# Mutating an antibody Fv against a Cryptosporidium deacetylase

A surface that mixes hydrophobic and polar groups sets a binder two tasks: it must cover the nonpolar atoms, and it must offer partners to the polar groups that it takes out of water. This site on N-acetylglucosaminylphosphatidylinositol deacetylase from Cryptosporidium posed both, with leucine, isoleucine and tyrosine lying among serines, asparagines and acidic side chains on helices and adjoining loops.

Target sequence: MRLLDQYTSFCLIIAHPDDETLFFGPLINHFSNQSNISLYLLCLSNGNYYNKGYIRENELLNACRIIGIQQANIYILNNENLQDNPYIYWPSDVIIKEVYSFINKHHIECIITFDCYGISYHLNHISIYNAIKIIKEDKSLLESSNLKIILTLNTCNVFIKYLGIYSLFWLLIKRR

Starting Fv: VH: QVQLQESGAEVMKPGASVKISCKATGYTVADYFMEWMKQRPGGGLEYIGEIYQKYGSIYYNEKFKGKATFTADTSSNTAYMQLSSLTSEDSAVYYCARKLKPRFYWGQGTTLTVSS VL: DIELTQSPATLSVTPGDSVSLSCRASQSVRDNLHWYQQKSHEPPRLLIKYASTLQSGIPSRFSGSGSGTDFTLSINSVETEDFGMYFCGQTFSQTFTFGGGTKLEIK

Here is the predicted structure of the unmutated complex.
Amino acid sequence: MRLLDQYTSFCLIIAHPDDETLFFGPLINHFSNQSNISLYLLCLSNGNYYNKGYIRENELLNACRIIGIQQANIYILNNENLQDNPYIYWPSDVIIKEVYSFINKHHIECIITFDCYGISYHLNHISIYNAIKIIKEDKSLLESSNLKIILTLNTCNVFIKYLGIYSLFWLLIKRR
Amino acid sequence: QVQLQESGAEVMKPGASVKISCKATGYTVADYFMEWMKQRPGGGLEYIGEIYQKYGSIYYNEKFKGKATFTADTSSNTAYMQLSSLTSEDSAVYYCARKLKPRFYWGQGTTLTVSS
Amino acid sequence: DIELTQSPATLSVTPGDSVSLSCRASQSVRDNLHWYQQKSHEPPRLLIKYASTLQSGIPSRFSGSGSGTDFTLSINSVETEDFGMYFCGQTFSQTFTFGGGTKLEIK
Repeated sequence: MRLLDQYTSFCLIIAHPDDETLFFGPLINHFSNQSNISLYLLCLSNGNYYNKGYIRENELLNACRIIGIQQANIYILNNENLQDNPYIYWPSDVIIKEVYSFINKHHIECIITFDCYGISYHLNHISIYNAIKIIKEDKSLLESSNLKIILTLNTCNVFIKYLGIYSLFWLLIKRR
Repeated sequence: QVQLQESGAEVMKPGASVKISCKATGYTVADYFMEWMKQRPGGGLEYIGEIYQKYGSIYYNEKFKGKATFTADTSSNTAYMQLSSLTSEDSAVYYCARKLKPRFYWGQGTTLTVSS
Repeated sequence: DIELTQSPATLSVTPGDSVSLSCRASQSVRDNLHWYQQKSHEPPRLLIKYASTLQSGIPSRFSGSGSGTDFTLSINSVETEDFGMYFCGQTFSQTFTFGGGTKLEIK
């Protein structure tokens, strides 16, 4: 991917443990083969809807180790306002505060996450997209960060047969 | 045209508190980060922290936690920094600035003198 | 916090001289090092952003170089309006930090 060759810091934002392998596995494998890339995973909940969040946290850490994300780069939140619940939208301002703090702390240049359909219309996934769209449109947040590119997964098409991994994504923003 | 007008110079006793105002014209104060900086005579700048009222986001440099408190009043388009428990170490010029990193739109500075 | 060390503390020159100011960071800031000028009783003014990019409206006699931990501001043929304080500042970390300054004064 020529567009991303100039960037070295990437953050994959997911809602729950196992989202990374179900939807972003090919992307993670691609970046894990590049020694000049720092790939971070920010998981906004521990997936505790069925009261199994501690198990799912450990499963995420093990899955990421296998597919090549360093444990030091994996962050799993347990925010009371971002609890795993397929029947609610997460508050955008809470997501924005967590994401903005993270991208500044780790000098993130590229965010990768869900599109407006949230894969299966999952409300937590759609909530992440809604918050990222607000960040995209907020000039002050963008200018106060190192963020250059936002990519979203194309929910409608996951074929990589003809165009490679990057055909799976929509470009929301590119900054100089 | 963006302008930031700070409150005037202050002379305070040790142990007191002071509130420095920063009135914005040319933009809405709630929609941008407001930075606060300290500069002692002959010294460099020290970053105190920032506030983004739109999302209730406030960050303090650890050195200034408990010393500085940021607020903003959207109706008067004014940001404030309160410094508590003043000591002679707090004597400095204090700047507010709108962040357009790495450029800043600075206020004129507020000189604070704490005399024992 | 990332410490920035500027040298020299004072630089005495005659108008027309060319000078270089140094800034060293305690850890890498990549290219997130900026140069500011401050005249008496004024807030700082941005000169050079991201190590080497000249800010709009700043004379071309100013230039910057370096990356990582070692940075240089150069002034080619100092003019009388250039005397004052010069600071480096980093915006790599969430807590911004600034150097102690270099005073450029007339000899």

All structures were computed, and each change in binding reflects how a structure prediction model rated the interface, not a measurement. Numbering is sequential along each chain and follows no antibody scheme. Binder residues are marked VH or VL, and each design was made from the best one so far, called the parent.

## VH Tyr52Asn + VH Lys99Glu

In the starting Fv, VH Tyr52 of CDR-H2 hydrogen-bonded to target Asp138 and lay against Ser140 and Leu141, while VH Lys99 of CDR-H3 touched target Ser144. Changing them to asparagine and glutamate gave a large predicted loss.

The Fv could no longer be placed reliably. Removal of the ring, reversal of the charge or both may have been responsible.

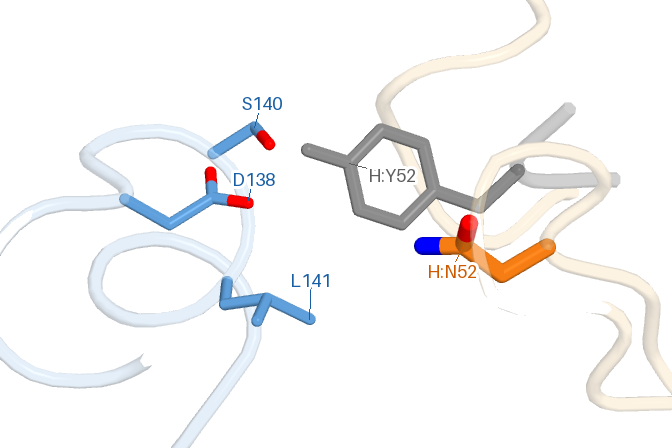
VH Tyr52Asn beside target Asp138, Ser140 and Leu141, with the old side chain gray, the new one orange and target residues blue. Throughout, dashed lines are the polar contacts of just the one model drawn; only those that persist from model to model count as bonds in the text.

## VH Leu100Glu

Glutamate replaced VH Leu100, a CDR-H3 residue resting against target Glu143. The modelled interface improved, and this design became the parent.

The new side chain only grazed Glu143, and target Ser140 lost its packing with VH Tyr32 and its backbone hydrogen bond with VH Phe33. These contacts do not explain the gain, although a polar residue may suit this polar neighbourhood better than leucine.

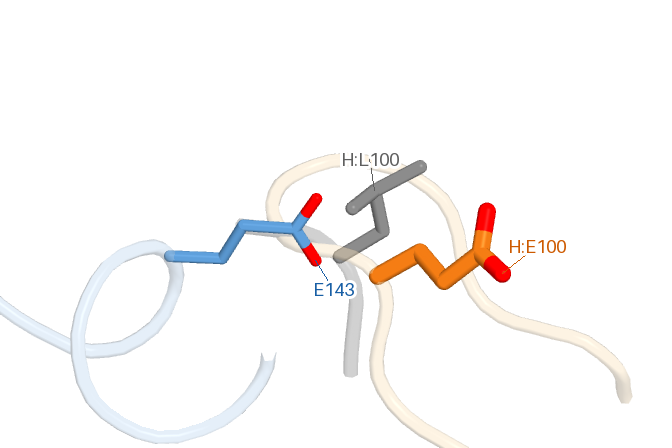
VH Leu100Glu beside target Glu143.

## VH Lys101Glu

The next residue, VH Lys101, lay against target Glu143 and Ser144. With glutamate in its place, the design was predicted to bind far worse.

No dependable binding geometry emerged. The mutation put a negative charge where a positive one had faced Glu143, so repulsion is a likely cause.

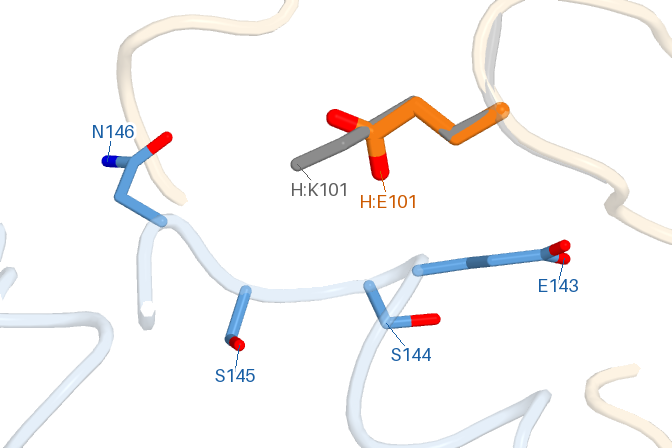
VH Lys101Glu laid onto the parent's pose, with target Glu143, Ser144, Ser145 and Asn146.

## VH Tyr32Asn + VH Lys101Gln + VL Phe92Ser

This design neutralized VH Lys101 and removed two rings. VH Tyr32 of CDR-H1 had brushed target Ser140, and VL Phe92 of CDR-L3 had met target His107 through packing and a backbone hydrogen bond. Predicted affinity decreased sharply.

The complex was too uncertain to reveal contacts. A need for the lysine would fit, but the three effects cannot be separated.

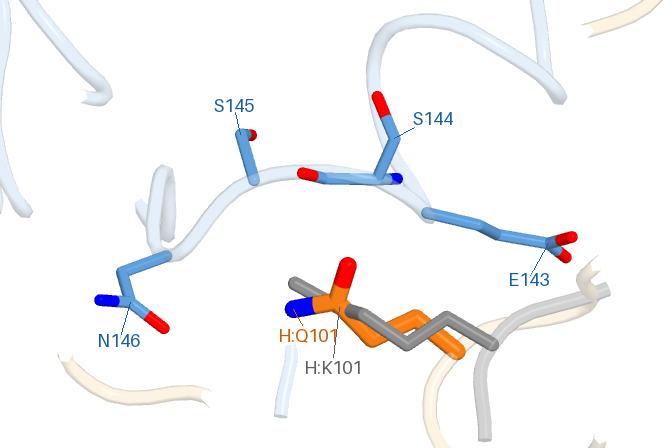
VH Lys101Gln near target Glu143, Ser144, Ser145 and Asn146.

## VH Asp31Glu + VH Tyr52Gln + VL Asn32Ser

Here VH Tyr52, a partner of target Asp138, was mutated along with VH Asp31, which made a backbone hydrogen bond to target Ser140, and VL Asn32, which skimmed target Asn146. The modelled interface deteriorated.

VH Glu31 kept the backbone bond, and VL Ser32 had no persistent contact. VH Gln52 lost the bond to Asp138 and scarcely reached target Ser140 and Leu141, making the missing tyrosine the likeliest cause.

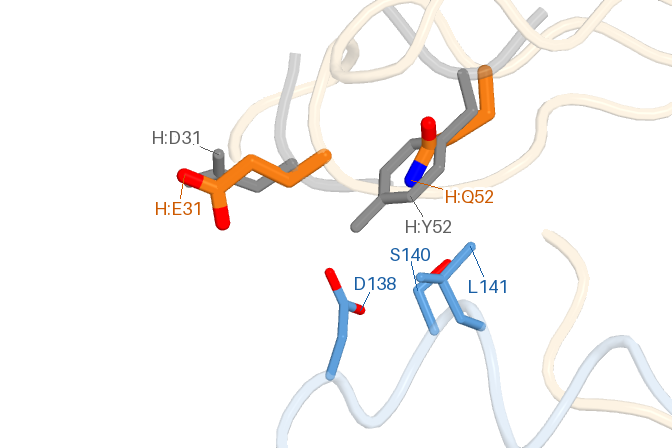
VH Tyr52Gln and VH Asp31Glu with target Asp138, Ser140 and Leu141.

## VH Phe33Tyr

VH Phe33 of CDR-H1 nestled among target Tyr100, Ser140, Leu141 and Ser144. Adding a hydroxyl to its ring brought a predicted loss.

The tyrosine kept only the serine contacts, and VH Lys101 lost its packing against target Glu143 and Ser144. A new hydrogen bond from VL Arg30 to the backbone of target His107 did not compensate. The hydroxyl was probably too bulky or polar for the hydrophobic part of this patch.

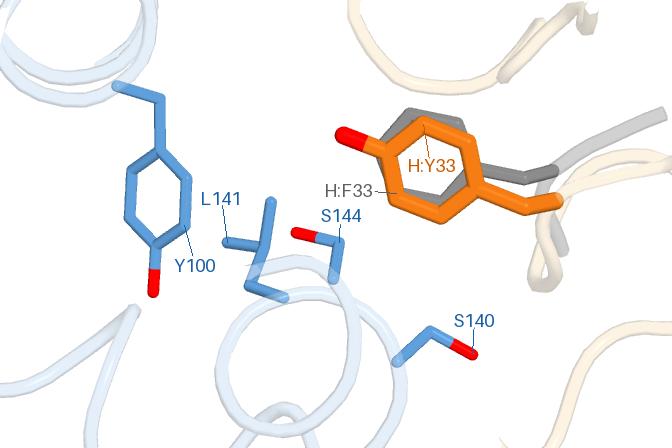
VH Phe33Tyr among target Tyr100, Ser140, Leu141 and Ser144.

## VH Tyr52Phe + VH Lys99Arg

Two conservative mutations altered hydrogen-bonding residues: VH Tyr52, bonded to target Asp138, and VH Lys99, bonded in this parent to target Ser144. The predicted loss was large.

The Fv found no well-defined position. Phenylalanine lacks the hydroxyl and arginine has a broader tip than lysine, so keeping a ring and a charge was apparently insufficient at one or both sites.

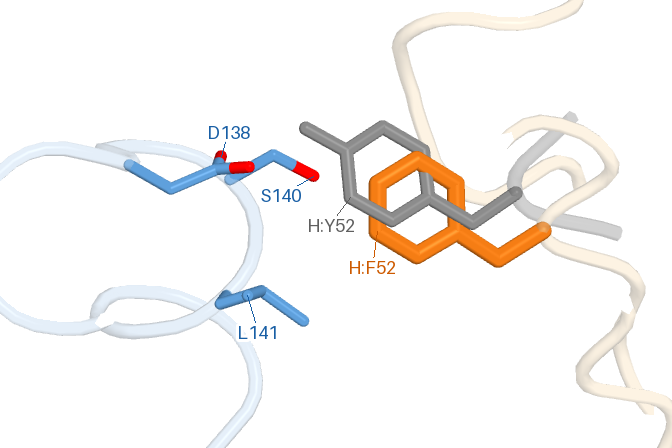
VH Tyr52Phe facing target Asp138, Ser140 and Leu141.

## VL Phe92Tyr

VL Phe92, lying against target His107, became tyrosine. Predicted affinity was essentially unchanged, and the parent was kept.

Both the packing and the backbone hydrogen bond survived, suggesting that the hydroxyl was accommodated but had little to add.

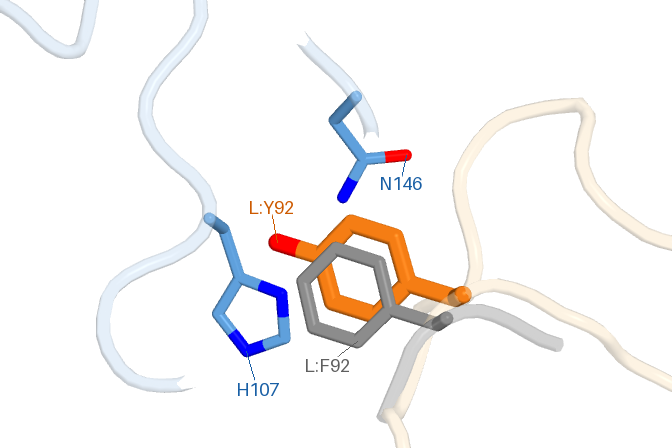
VL Phe92Tyr beside target His107 and Asn146.

## VH Tyr55Met + VH Glu100Asn

Methionine replaced VH Tyr55 of CDR-H2, which touched target Asp93, Ile96 and Leu141, and asparagine replaced VH Glu100 at the fringe of target Glu143. The design was predicted to bind better, and both mutations were carried forward.

VH Met55 retained only the Leu141 contact, and VH Asn100 remained peripheral. VH Lys101 and VL Arg30 gained hydrogen bonds to the target backbone at Glu143 and His107, respectively, while VL Gln94 left target Asn104. Removing an acid near Glu143 may have helped CDR-H3 settle, although the flexible methionine could also have contributed.

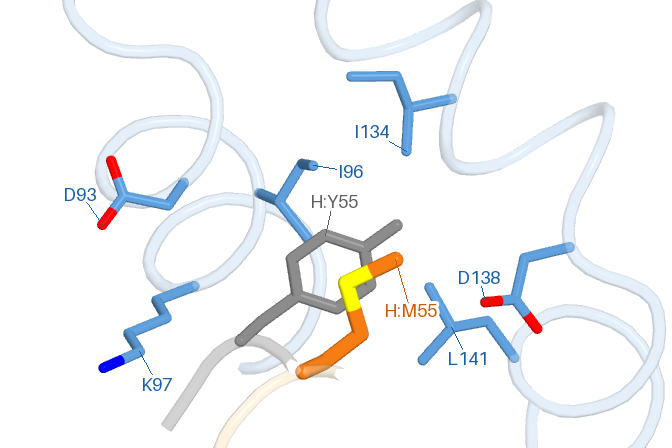
VH Tyr55Met with nearby target residues, including Asp93, Ile96 and Leu141.

## VH Phe33His + VH Lys54His + VH Asn100Arg

Histidines replaced VH Phe33, on the target's Tyr100 and Leu141 patch, and VH Lys54, salt-bridged to target Asp138. VH Asn100, near target Glu143, became arginine. The modelled interface deteriorated severely.

No trustworthy arrangement was obtained. Histidine is more polar than phenylalanine and mostly uncharged at neutral pH, so both the packing and the salt bridge may have suffered. The arginine's share is unknown.

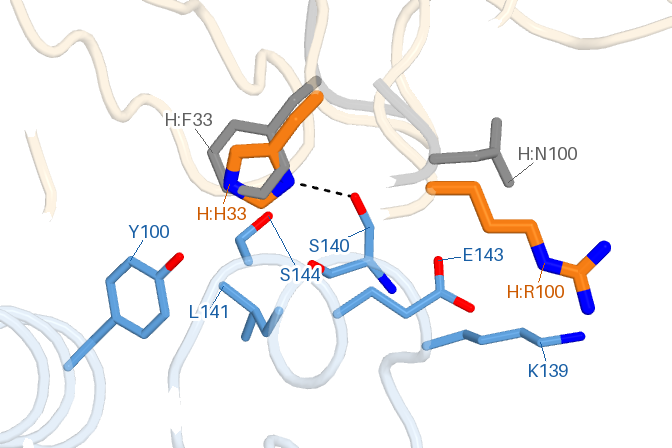
VH Phe33His and VH Asn100Arg with target residues including Tyr100, Leu141 and Glu143.

## VH Phe33Ile + VH Lys99Leu

Branched aliphatic residues replaced VH Phe33 and VH Lys99, both of which contacted target Ser144. Predicted affinity decreased greatly.

The Fv's placement was again uncertain. Isoleucine may not reproduce the packing of a flat ring, and the leucine side chain cannot donate lysine's hydrogen bond.

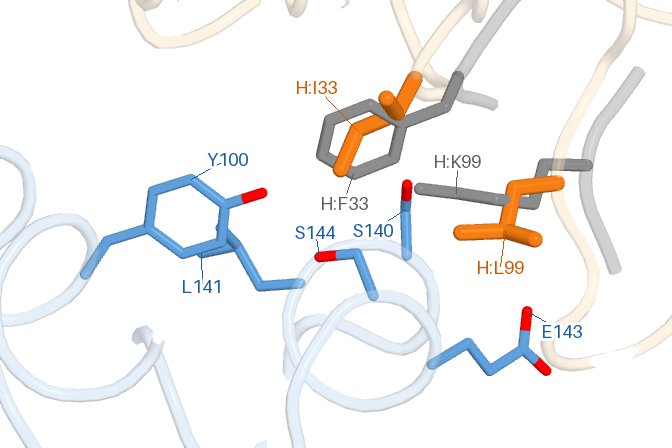
VH Phe33Ile and VH Lys99Leu with target residues including Tyr100, Leu141 and Ser144.

## VL Phe92Glu

Glutamate replaced VL Phe92, which rested on target His107 and now made backbone hydrogen bonds to both His107 and Asn146. The modelled interface held about level, so the parent stayed.

VL Glu92 still touched His107 and hydrogen-bonded to both residues. VL Arg30 and VL Gln94 gained packing with target Glu109 and Asn104, respectively, while VH Lys101 lost it with target Ser144. A ring appeared dispensable here.

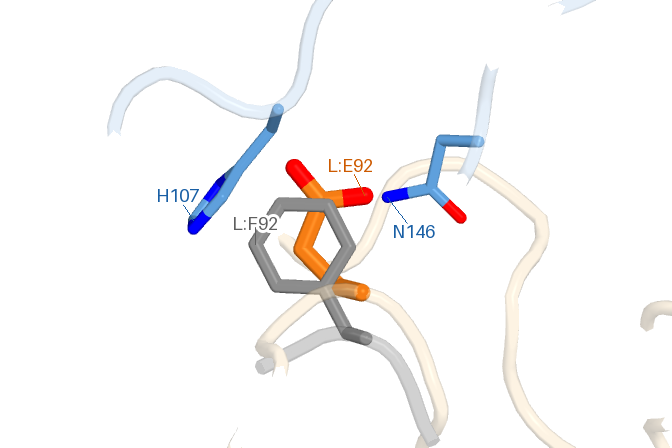
VL Phe92Glu next to target His107 and Asn146.

## VH Thr28Asn + VH Met55Tyr + VH Asn100Asp

VH Thr28, which had no stable target contact, became asparagine. VH Met55, on target Leu141, reverted to tyrosine, and VH Asn100, near target Glu143, became aspartate. This design was predicted to bind worse.

VH Asn28 stayed out of contact, while VH Tyr55 reached target Ile96, Ile134 and Leu141. VH Asp100 brought its negative charge close to Glu143, and VL Arg30 lost its bond to target His107. Repulsion may have contributed, and the longer glutamate tolerated earlier may have been able to turn away. The tyrosine could equally have been at fault.

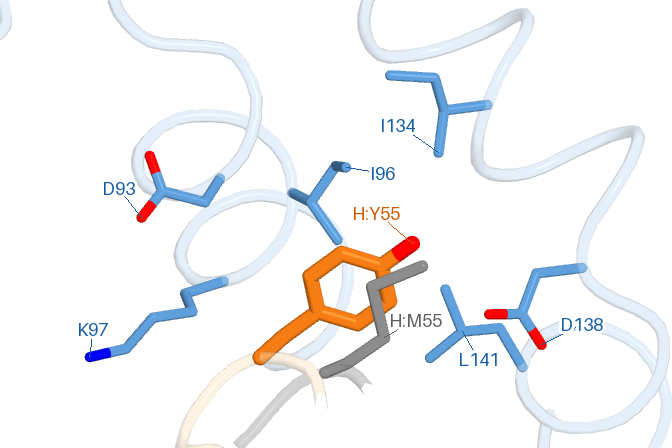
VH Met55Tyr with surrounding target residues, including Ile96, Ile134 and Leu141.

## VH Thr28Asn + VL Arg30Lys + VL Phe92Trp

VH Thr28Asn was next combined with two light-chain mutations. VL Arg30 of CDR-L1 had bonded to the backbone of target His107 and formed a salt bridge with Glu109, while VL Phe92 had engaged target His107 and Asn146. Predicted affinity increased, and all three mutations entered the parent.

VL Lys30 kept the salt bridge and traded the His107 bond for packing and a hydrogen bond with target Thr8. VL Trp92 kept both backbone bonds and spread across target His107, Glu109 and Asn146, and VL Gln94 regained target Asn104. Since VH Asn28 made no lasting contact, the light-chain pair probably supplied the gain, though neither was tested alone.

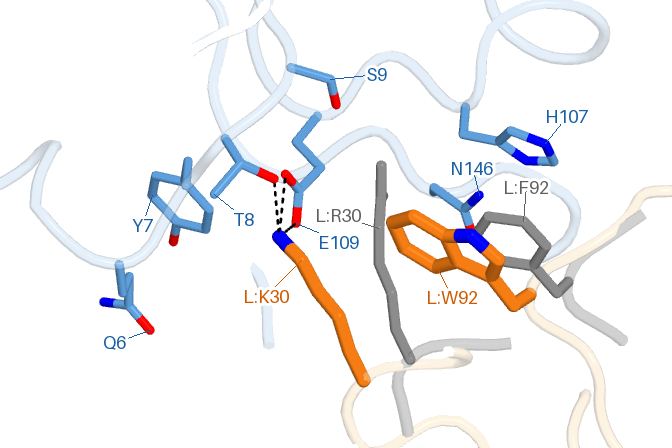
VL Arg30Lys and VL Phe92Trp with target residues including Thr8, His107, Glu109 and Asn146.

## VL Thr91Gly

Glycine replaced VL Thr91, a CDR-L3 residue in marginal contact with target Asn146. There was neither a clear predicted gain nor a loss, and the parent was retained.

The marginal contact persisted. VL Asn32 gained a hydrogen bond to Asn146, while VH Lys101 lost its packing on target Glu143 and a bond to the backbone of target Ser145. These changes may have cancelled.

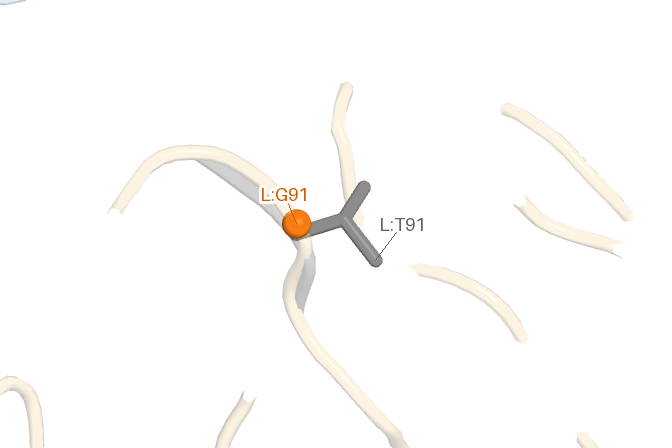
VL Thr91Gly, with no target residue close enough to be drawn.

## VH Lys54Arg + VH Met55Leu + VH Asn100Gly

These mutations altered VH Lys54, paired with target Asp138, VH Met55, resting on target Leu141, and VH Asn100, bordering target Glu143. A large predicted loss followed.

VH Arg54 made no salt bridge, although VH Leu55 touched target Ile96 and Leu141 and VH Gly100 remained peripheral. Contacts around target Ser140 were rearranged, and VH Lys99 lost its hydrogen bond to target Ser144. The broken salt bridge is a plausible cause, but glycine may also have loosened CDR-H3.

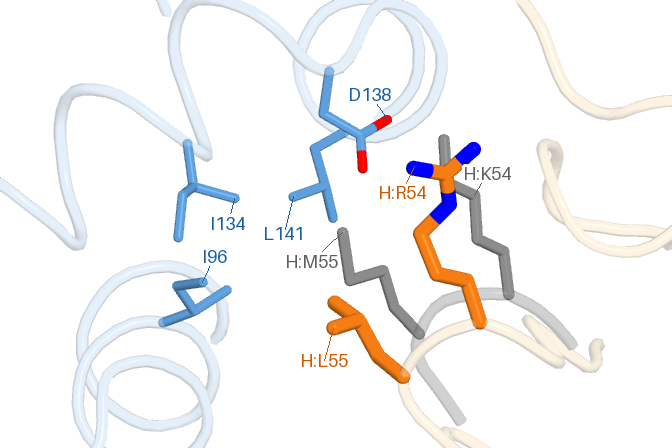
VH Met55Leu and VH Lys54Arg with target Ile96, Ile134, Asp138 and Leu141.

## VH Tyr32Asp + VL Ser93Arg

Charged residues replaced VH Tyr32 and VL Ser93, which only brushed target Ser140 and His107, respectively. The design was predicted to bind much worse and was set aside.

No reliable complex was modelled. The faint original contacts do not account for so large an effect.

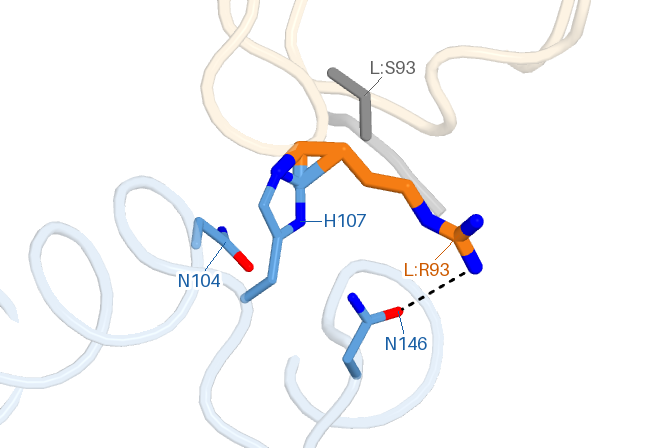
VL Ser93Arg near target Asn104, His107 and Asn146.

## VH Thr28Asn + VH Tyr55Met + VH Leu100Asn + VL Arg30Lys + VL Phe92Trp

The last parent, with these five differences from the start, was the best design overall. Its interface was modelled with confidence, and it was predicted to bind far better than the starting Fv.

Final Fv: VH: QVQLQESGAEVMKPGASVKISCKATGYNVADYFMEWMKQRPGGGLEYIGEIYQKMGSIYYNEKFKGKATFTADTSSNTAYMQLSSLTSEDSAVYYCARKNKPRFYWGQGTTLTVSS VL: DIELTQSPATLSVTPGDSVSLSCRASQSVKDNLHWYQQKSHEPPRLLIKYASTLQSGIPSRFSGSGSGTDFTLSINSVETEDFGMYFCGQTWSQTFTFGGGTKLEIK

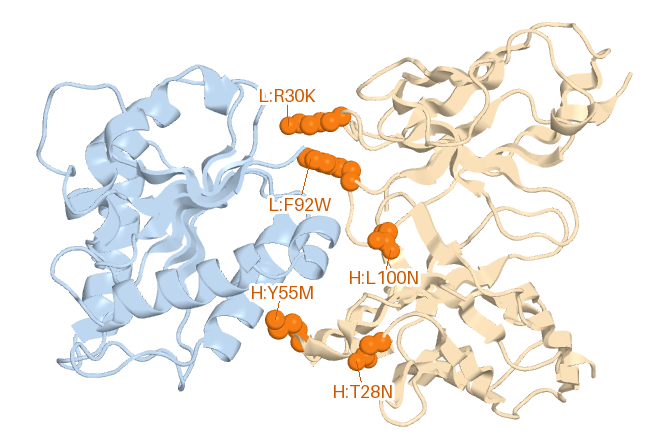
The final complex, with the target pale blue, the binder pale orange and the side chains that differ from the start as orange spheres.

The predictions favored preserving a heavy-chain core along the target stretch from Asp138 to Ser145. VH Phe33 supplied a nonpolar ring for target Tyr100 and Leu141, while VH Tyr52 and VH Lys54 gave target Asp138 a hydrogen bond and a countercharge. VH Lys99 bonded to target Ser144, and VH Lys101 placed a positive charge by target Glu143. Only VH Phe33 and VH Lys101 were mutated singly, so the case for the others rests on combinations.

Around that core, the predictions favored methionine at VH 55 together with a neutral polar residue at VH 100. In the light chain they favored lysine at VL 30 with tryptophan at VL 92, jointly covering target Thr8, His107, Glu109 and Asn146. VL 92 also tolerated tyrosine and glutamate, and VL 91 tolerated glycine.

The clearest things to avoid were an acid at VH 101 and an added hydroxyl at VH 33. The predictions also disfavored every combination that replaced VH Tyr32, VH Tyr52, VH Lys54 or VH Lys99, even when the replacement kept a ring or a positive charge.